The target was the P/Homo B domain of the extracellular serine protease from Aeromonas sobria.

Target sequence: LPPLVQLPWQKINVTGSAAAIADVGNSPTSSTTRIATPLTVEAVQVMVSLDHQRLPDLLIELVSPAGTRSILLSPFNSLVGQSLDQQQLGFVRTKGLRDMRMLSNKFYGESAQGTWRLEVTDVANGTRQVSLLNRETRERTTLTERNNRQPGKLISWSLRVLGHDAN

Starting minibinder sequence: SEDYYYNLPPDEFLDELQALANAPELNDAEARLALRAYLRRLAKGEGINDPRFRRVLEEMQRRYAKSPAVADYLELILSSVFPPGH

Folding the sequences together gives this model.
């Protein structure tokens, strides 16, 4: 039985293009990248930077060349983009992600070769109550948040694949 | 084998990761199998993302810094599962 150490190890990093994030009711915003190397996937990491008025409304998915779909960020996570203004002892919501790293093991054993697609979907357009957590004191606060219909922007993304040569 | 690590109770799995971090000689092959098992266990929703696992994985990262495949697994896990800033 060949141990993994005997197979040529590879790490591939590719980047995808920017795109406008469409409002709810439209097709998912997608951006693609291509890996030319026939690598057997062991693990995948996506790094995403984007702007959006209400981050918890976003669903972020990755689609492999084989068509396998993995959810990288589920919608309605009220902690996404939350920060604490310590001088004001309040909560501030950021309107973007910067170099957010997301891991997926759903593609284990697939070939990495081909087109990878990142999909960003805005799944909500109504008024929502949002629960915010002070990560220091563990106190929760509920805010009412209106959906601004201004489009967001996928600024950049990259895909890192760890694996070994197909054989 | 990877299945050995995958099927351990969580506390025993933590002990095995600690043993790999403390081993007198580095064992890249076993470490890689254990880290693949970690990823499989995490993917099925197992709660192995607590501070005890973080500490051991960070110790492994220091010990295996010059072992390319092991180091890549550890960097991916630590940067994704235990992001800095909190």
């Amino acid at each position: 039985l060949p141990p993994l150490v005997q197979l040529p190890w590879q790490k591939i990093n590719v980047t995808g293009s920017a795109a406008a994030i469409a409002d709810v009711g439209n097709s998912p915003t997608s951006s693609t990248t291509r890996i030319a190397t026939p690598l057997t996937v062991e693990a995948v990491q996506v790094m995403v930077s984007l702007d959006h008025q209400r981050l918890p409304d976003l669903l972020i998915e990755l689609v492999s060349p084989a068509g396998t779909r993995s959810i990288l960020l589920s919608p309605f996570n009220s902690l996404v983009g939350q920060s604490l203004d310590q001088q004001q002892l309040g909560f501030v919501r950021t309107k973007g992600l910067r170099d957010m790293r997301m891991l997926s093991n759903k593609f284990y054993g697939e070939s990495a070769q081909g087109t990878w697609r990142l999909e960003v979907t805005d799944v909500a357009n109504g008024t929502r109550q949002v629960s915010l957590l002070n990560r220091e004191t563990r106190e929760r606060t509920t805010l009412t948040e209106r959906n601004n219909r201004q489009p967001g922007k996928l600024i950049s993304w990259s895909l890192r694949v760890l694996g070994h040569d197909a054989n | 084998s990877e299945d050995y690590y995958y099927n351990l109770p969580p506390d025993e799995f933590l002990d095995e990761l600690q043993a790999l971090a403390n081993a007198p000689e580095l064992n890249d092959a076993e470490a890689r199998l254990a880290l693949r098992a970690y990823l499989r266990r995490l993917a099925k929703g197992e709660g192995i993302n607590d501070p005890r696992f973080r500490r051991v994985l960070e110790e492994m990262q220091r010990r295996y810094a010059k072992s390319p495949a092991v180091a890549d697994y550890l960097e991916l896990i630590l940067s994704s599962v235990f992001p800095p800033g909190h």

All structures and binding outcomes here were computed, not measured.

The first mutant was R32Y/L39I/A43G/D72E. Binder Arg32 had touched target Leu4 and Trp9 and paired with Glu42, while binder Asp72 met target Trp9, Lys11 and Leu162. Binder Leu39 and Ala43 only grazed the surface. Our model suggested that these changes enhanced recognition of the target, and the mutant became the template for further changes. Tyr32 lay against target Leu7, Pro8 and Trp9 and hydrogen-bonded to Glu42. Ile39 met target Ala43 and Asn105, and Glu72 added a salt bridge to target Arg160. The aromatic ring and longer acid plausibly helped, but no change was isolated.

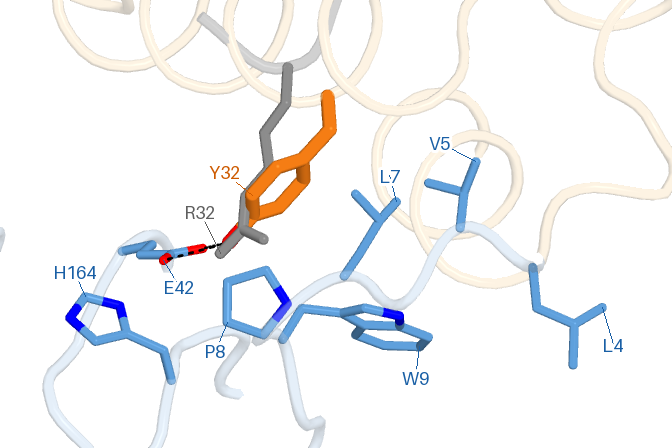
R32Y near target Trp9 and Glu42, with the old side chain gray, the new one orange and target residues blue. Dashes in these pictures mark polar contacts in a single prediction; the description keeps to bonds found in a majority of the models.

In Y32R/I39L/L76M/S80T, two reversions accompanied changes in helix 5, where Leu76 had contacted target Ala43, Gln45, Leu103 and Leu162, and Ser80 had hydrogen-bonded to target Gln45. With these changes, predicted binding weakened, and the template stayed. Met76 and Thr80 added target Arg160 and Met102, respectively, while Arg32 regained its salt bridge but stopped packing against target Leu7 and Pro8. Losing the ring was one possible cause.

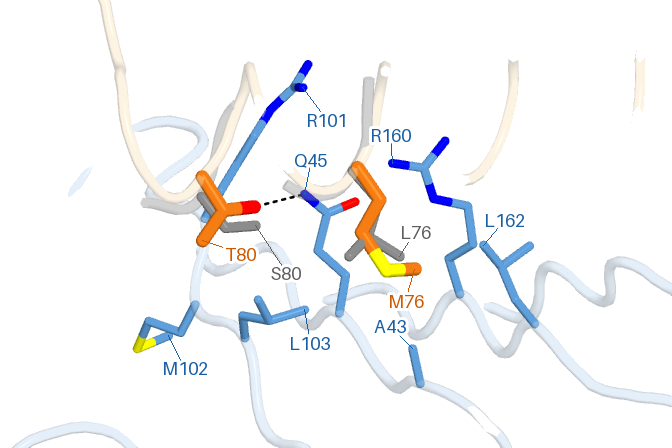
L76M/S80T beside target Gln45, Met102, Leu103 and Arg160.

A69V/L76R/S79L/V81Y replaced Leu76 along with Ala69, which touched target Leu7 and Trp9, Ser79, which hydrogen-bonded to target Gln45 and Arg101, and Val81, which skimmed target Leu103. In predicted binding, the template held a large advantage and was retained. The mutant could not be placed reliably. Arginine in a largely nonpolar patch near target Arg160 may have contributed.

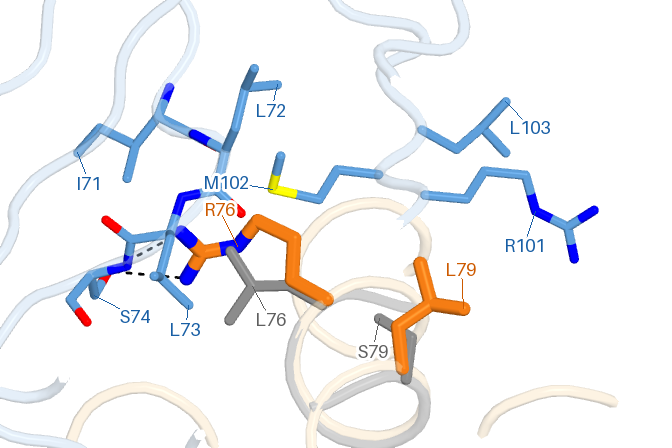
L76R/S79L near target Arg101 and Leu103, with the old binder laid onto the new pose.

S79T altered only the serine bonded to target Gln45 and Arg101. When introduced into this binder, it slightly improved predicted binding and was kept. Threonine preserved both hydrogen bonds, and its branched side chain perhaps held the hydroxyl more steadily.

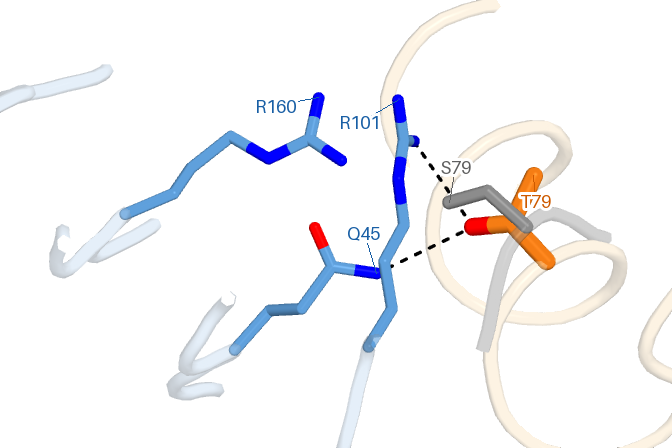
S79T with target Gln45, Arg101 and Arg160.

L76I reshaped the leucine resting on target Gln45, Leu103 and Leu162. The model suggested that recognition was essentially unaffected, so leucine stayed. Isoleucine kept those partners and added target Arg160, apparently serving as a comparable nonpolar filler.

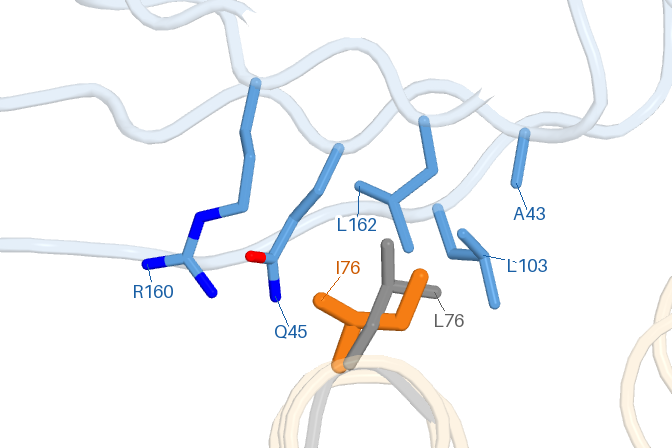
L76I among target Gln45, Leu103, Arg160 and Leu162.

P68E/H86Q changed a helix 5 proline that brushed target Trp9 and a terminal histidine with no lasting contact. With this pair, computed binding improved slightly, and both entered the template. Glu68 leaned against target Trp9, while Gln86 remained free. That packing could explain the gain, although neither change was tried alone.

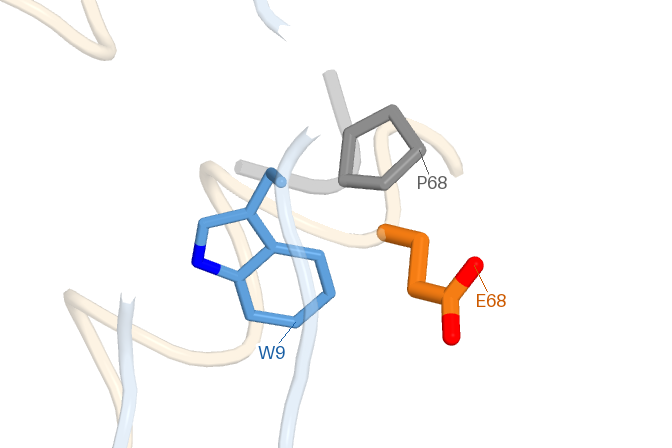
P68E next to target Trp9.

S80T added a methyl group to the serine that bonded to target Gln45 and touched Leu103. Against the template, predicted binding was a tie, and serine remained. Thr80 packed against target Gln45, Arg101 and Leu103, but neither it nor binder Thr79 hydrogen-bonded to Gln45. Extra packing may have offset the lost bonds.

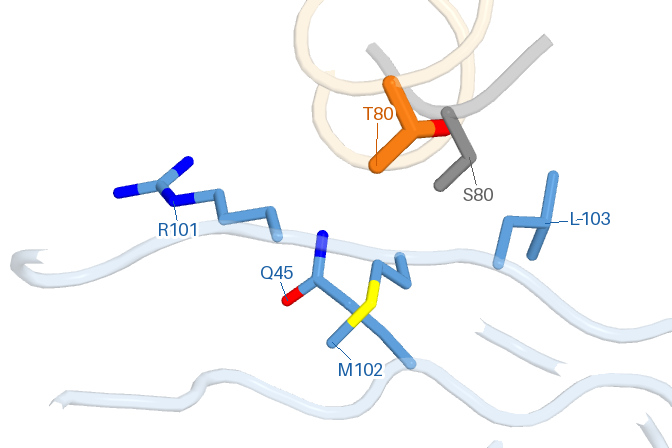
S80T facing target Gln45, Arg101 and Leu103.

Y32R/L42Q/L76M/S80T revisited the tyrosine beside target Trp9 and Glu42 and the two residues over target Gln45 and Leu103. It also replaced binder Leu42, a loop residue with a backbone hydrogen bond to target Asn105. Introduced together, these changes greatly impaired modelled binding and were dropped. Gln42 lost that bond, and Arg32 paired with target Glu42 but left Leu7. Since S80T alone had been neutral, the other changes or their combination probably mattered more.

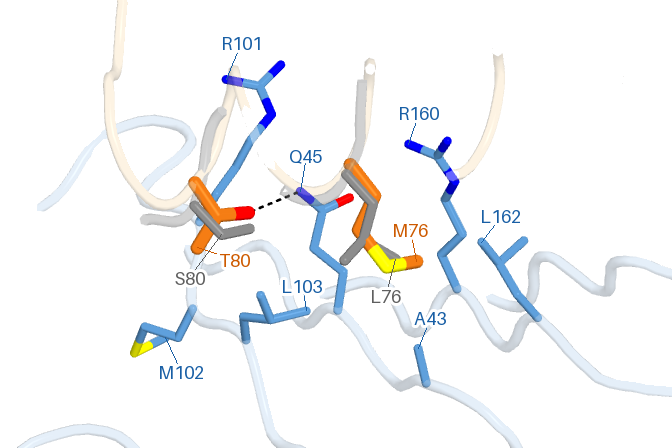
L76M/S80T with target Gln45, Arg101, Leu103 and Leu162.

N27I changed a binder loop residue with no stable target partner. Our model suggested that it slightly hindered recognition, so it was set aside. Ile27 found no partner either, and binder Leu42 lost its bond to target Asn105. Any effect was presumably indirect.

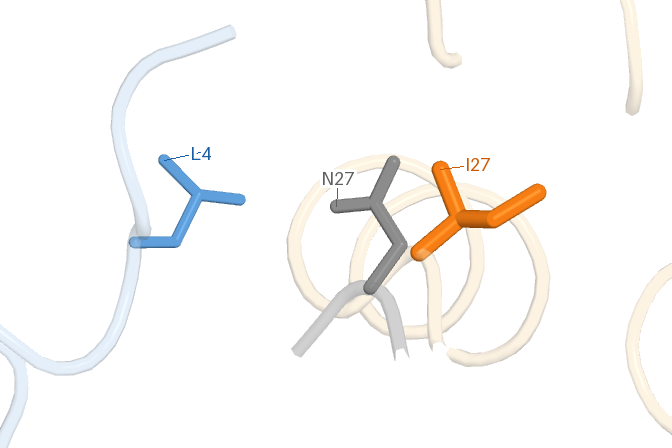
N27I and target Leu4.

L76M was then made alone, at the leucine contacting target Gln45, Leu103 and Leu162. With methionine, predicted binding improved slightly, giving a new template. Met76 kept those neighbors and also reached target Val44 and Arg160, so a longer, flexible chain seemed to fit better. This pointed suspicion toward Y32R in the earlier mutants containing both, though it had not been isolated.

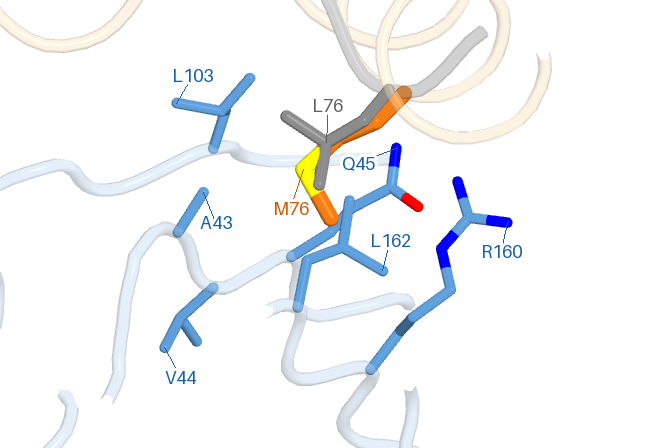
L76M amid target Val44, Gln45, Leu103, Arg160 and Leu162.

E72V replaced the glutamate that lay on target Trp9 and Leu162 and formed salt bridges with Lys11 and Arg160. The advantage in predicted binding probably lay with the template, which stayed. Valine retained the nonpolar contacts but lost both bridges, suggesting that the negative charge was useful.

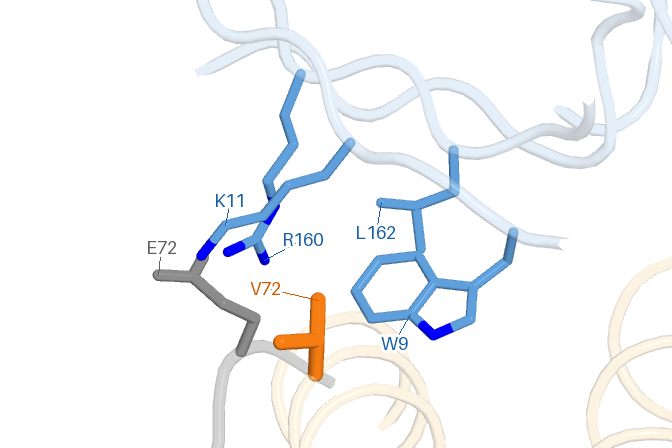
E72V beside target Trp9, Lys11, Arg160 and Leu162.

A69M enlarged the alanine touching target Trp9. Placed in this binder, it had no appreciable effect on computed binding and was not adopted. Met69 still touched only that tryptophan, while binder Tyr32 lost contact with it, so the extra bulk apparently brought no net benefit.

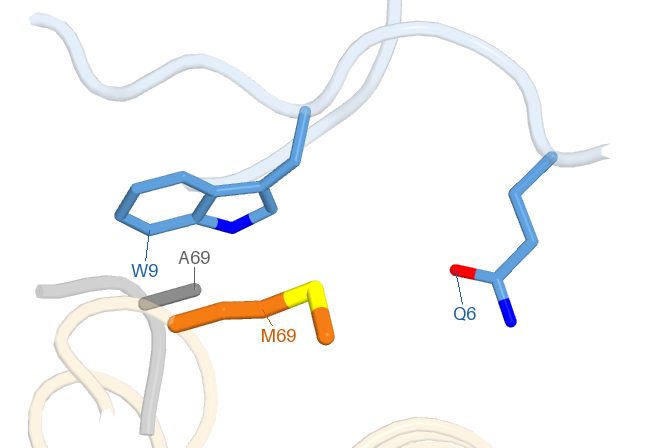
A69M near target Gln6 and Trp9.

M76I exchanged the methionine spanning target Val44, Gln45, Leu103, Arg160 and Leu162. The model indicated that this hindered recognition, and methionine was retained. Ile76 missed target Val44 and Leu162. As isoleucine had earlier only matched leucine, methionine's reach was the likely difference.

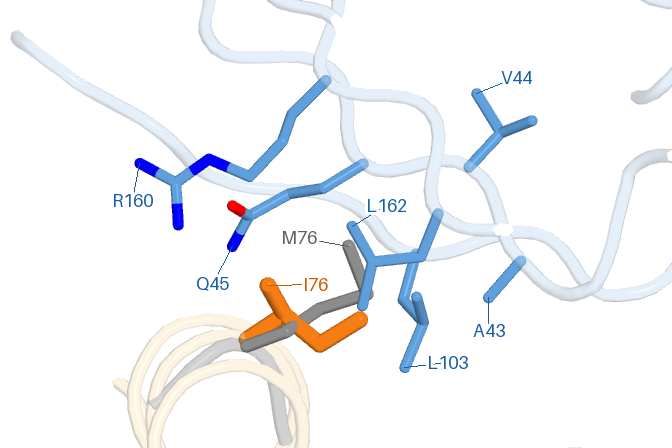
M76I with target Val44, Gln45, Leu103 and Leu162.

T79Q lengthened a residue that now hydrogen-bonded only to target Gln45. With glutamine, predicted binding held steady, and threonine stayed. Gln79 bonded to both target Gln45 and Arg101, but binder Glu75 lost its salt bridge to that arginine, possibly an even trade.

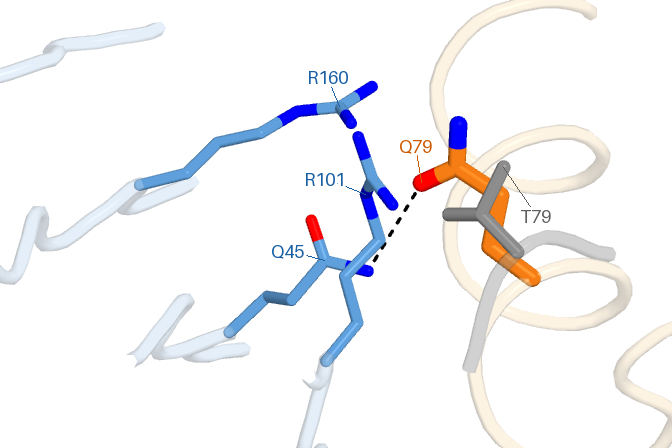
T79Q facing target Gln45, Arg101 and Arg160.

K44D/E75D changed a loop lysine without steady target contacts and the glutamate bridging target Arg101 and Arg160. Mutant and template tied in predicted binding, so neither change was kept. Asp44 stayed unengaged, and Asp75 paired only with target Arg160. The bridge to Arg101 seemed dispensable in this setting.

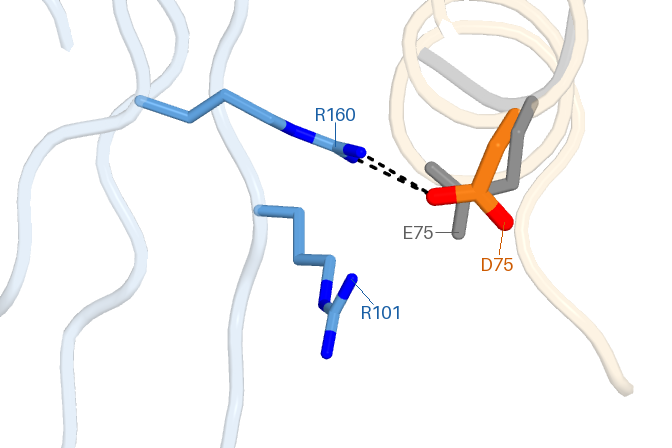
E75D alongside target Arg101 and Arg160.

R36Y/R40L/E75W/M76Y altered two helices. Binder Arg36 had engaged target Glu42 and Tyr108, and binder Arg40 target Asn105 and Tyr108. Glu75 had paired with the two target arginines, and Met76 had covered the patch around target Leu103. When introduced together, the changes severely impaired predicted binding and were discarded. No dependable binding geometry emerged. Lost salt bridges and crowding by large rings were both plausible causes.

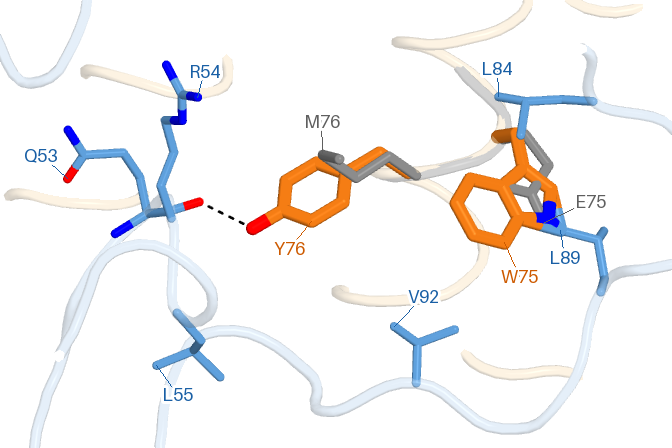
M76Y/E75W near target Gln53, Arg54 and Leu55, with the old binder laid onto the new pose.

S80Q extended the serine that bonded to target Gln45 and touched Leu103. Our model suggested slightly poorer recognition, leaving the template unchanged. Gln80 left Gln45 for the target backbone at Arg101, Met102 and Leu103, while binder Ile39 and Arg40 lost contacts. Accommodating the longer chain may have disturbed helix 3.

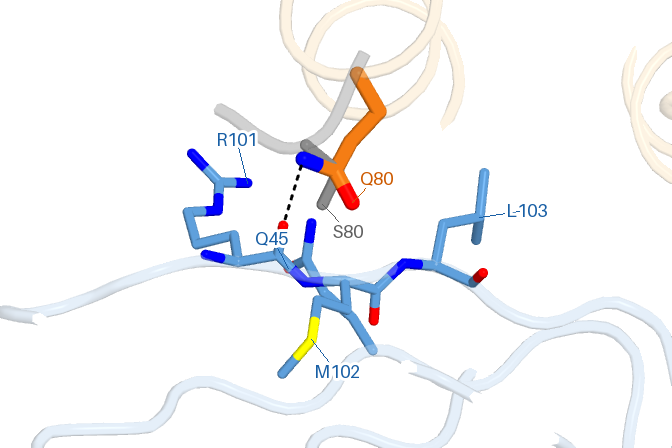
S80Q beside target Gln45, Arg101, Met102 and Leu103.

The best design overall carried R32Y/L39I/A43G/P68E/D72E/L76M/S79T/H86Q. It was predicted to bind far better than the start, with a confidently modelled interface.

Final sequence: SEDYYYNLPPDEFLDELQALANAPELNDAEAYLALRAYIRRLGKGEGINDPRFRRVLEEMQRRYAKSEAVAEYLEMILTSVFPPGQ

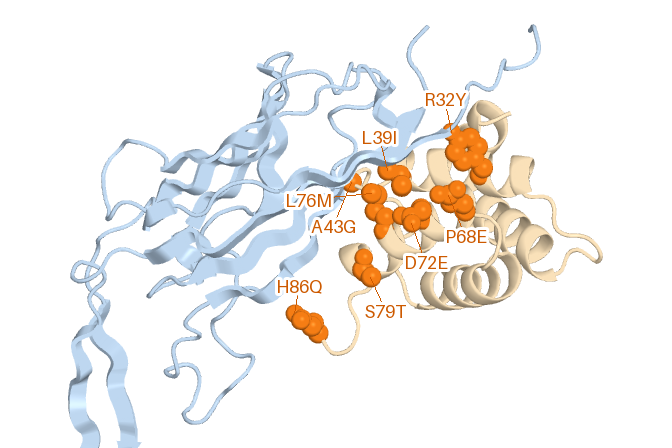
The final complex, with the target pale blue, the binder pale orange and side chains differing from the start as orange spheres.

Taken together, the predictions favored a binder whose helix 5 covered the target's strands with a flexible nonpolar residue flanked by acids and small polar groups. Methionine suited binder position 76 better than leucine or isoleucine. Glutamate at 72 was probably preferred beside target Lys11 and Arg160, and either acid served at 75. Threonine or glutamine at 79 and serine at 80 supplied hydrogen bonds to target Gln45. Binder Glu68, Ala69 and Tyr73 lined target Trp9, with no gain from methionine at 69.

On and just after helix 3, the favored design placed Tyr32 against target Trp9 and Glu42, paired Arg36 with that glutamate, and held target Asn105 through backbone hydrogen bonds involving binder positions 39, 40 and 42, although none of these positions was varied alone. The predictions argued mildly against glutamine at 80 and isoleucine at 27, and tentatively against removing the charge at 72. They argued most clearly against combinations that restored arginine at 32, or that put a charged or aromatic residue at 76 while stripping nearby polar contacts.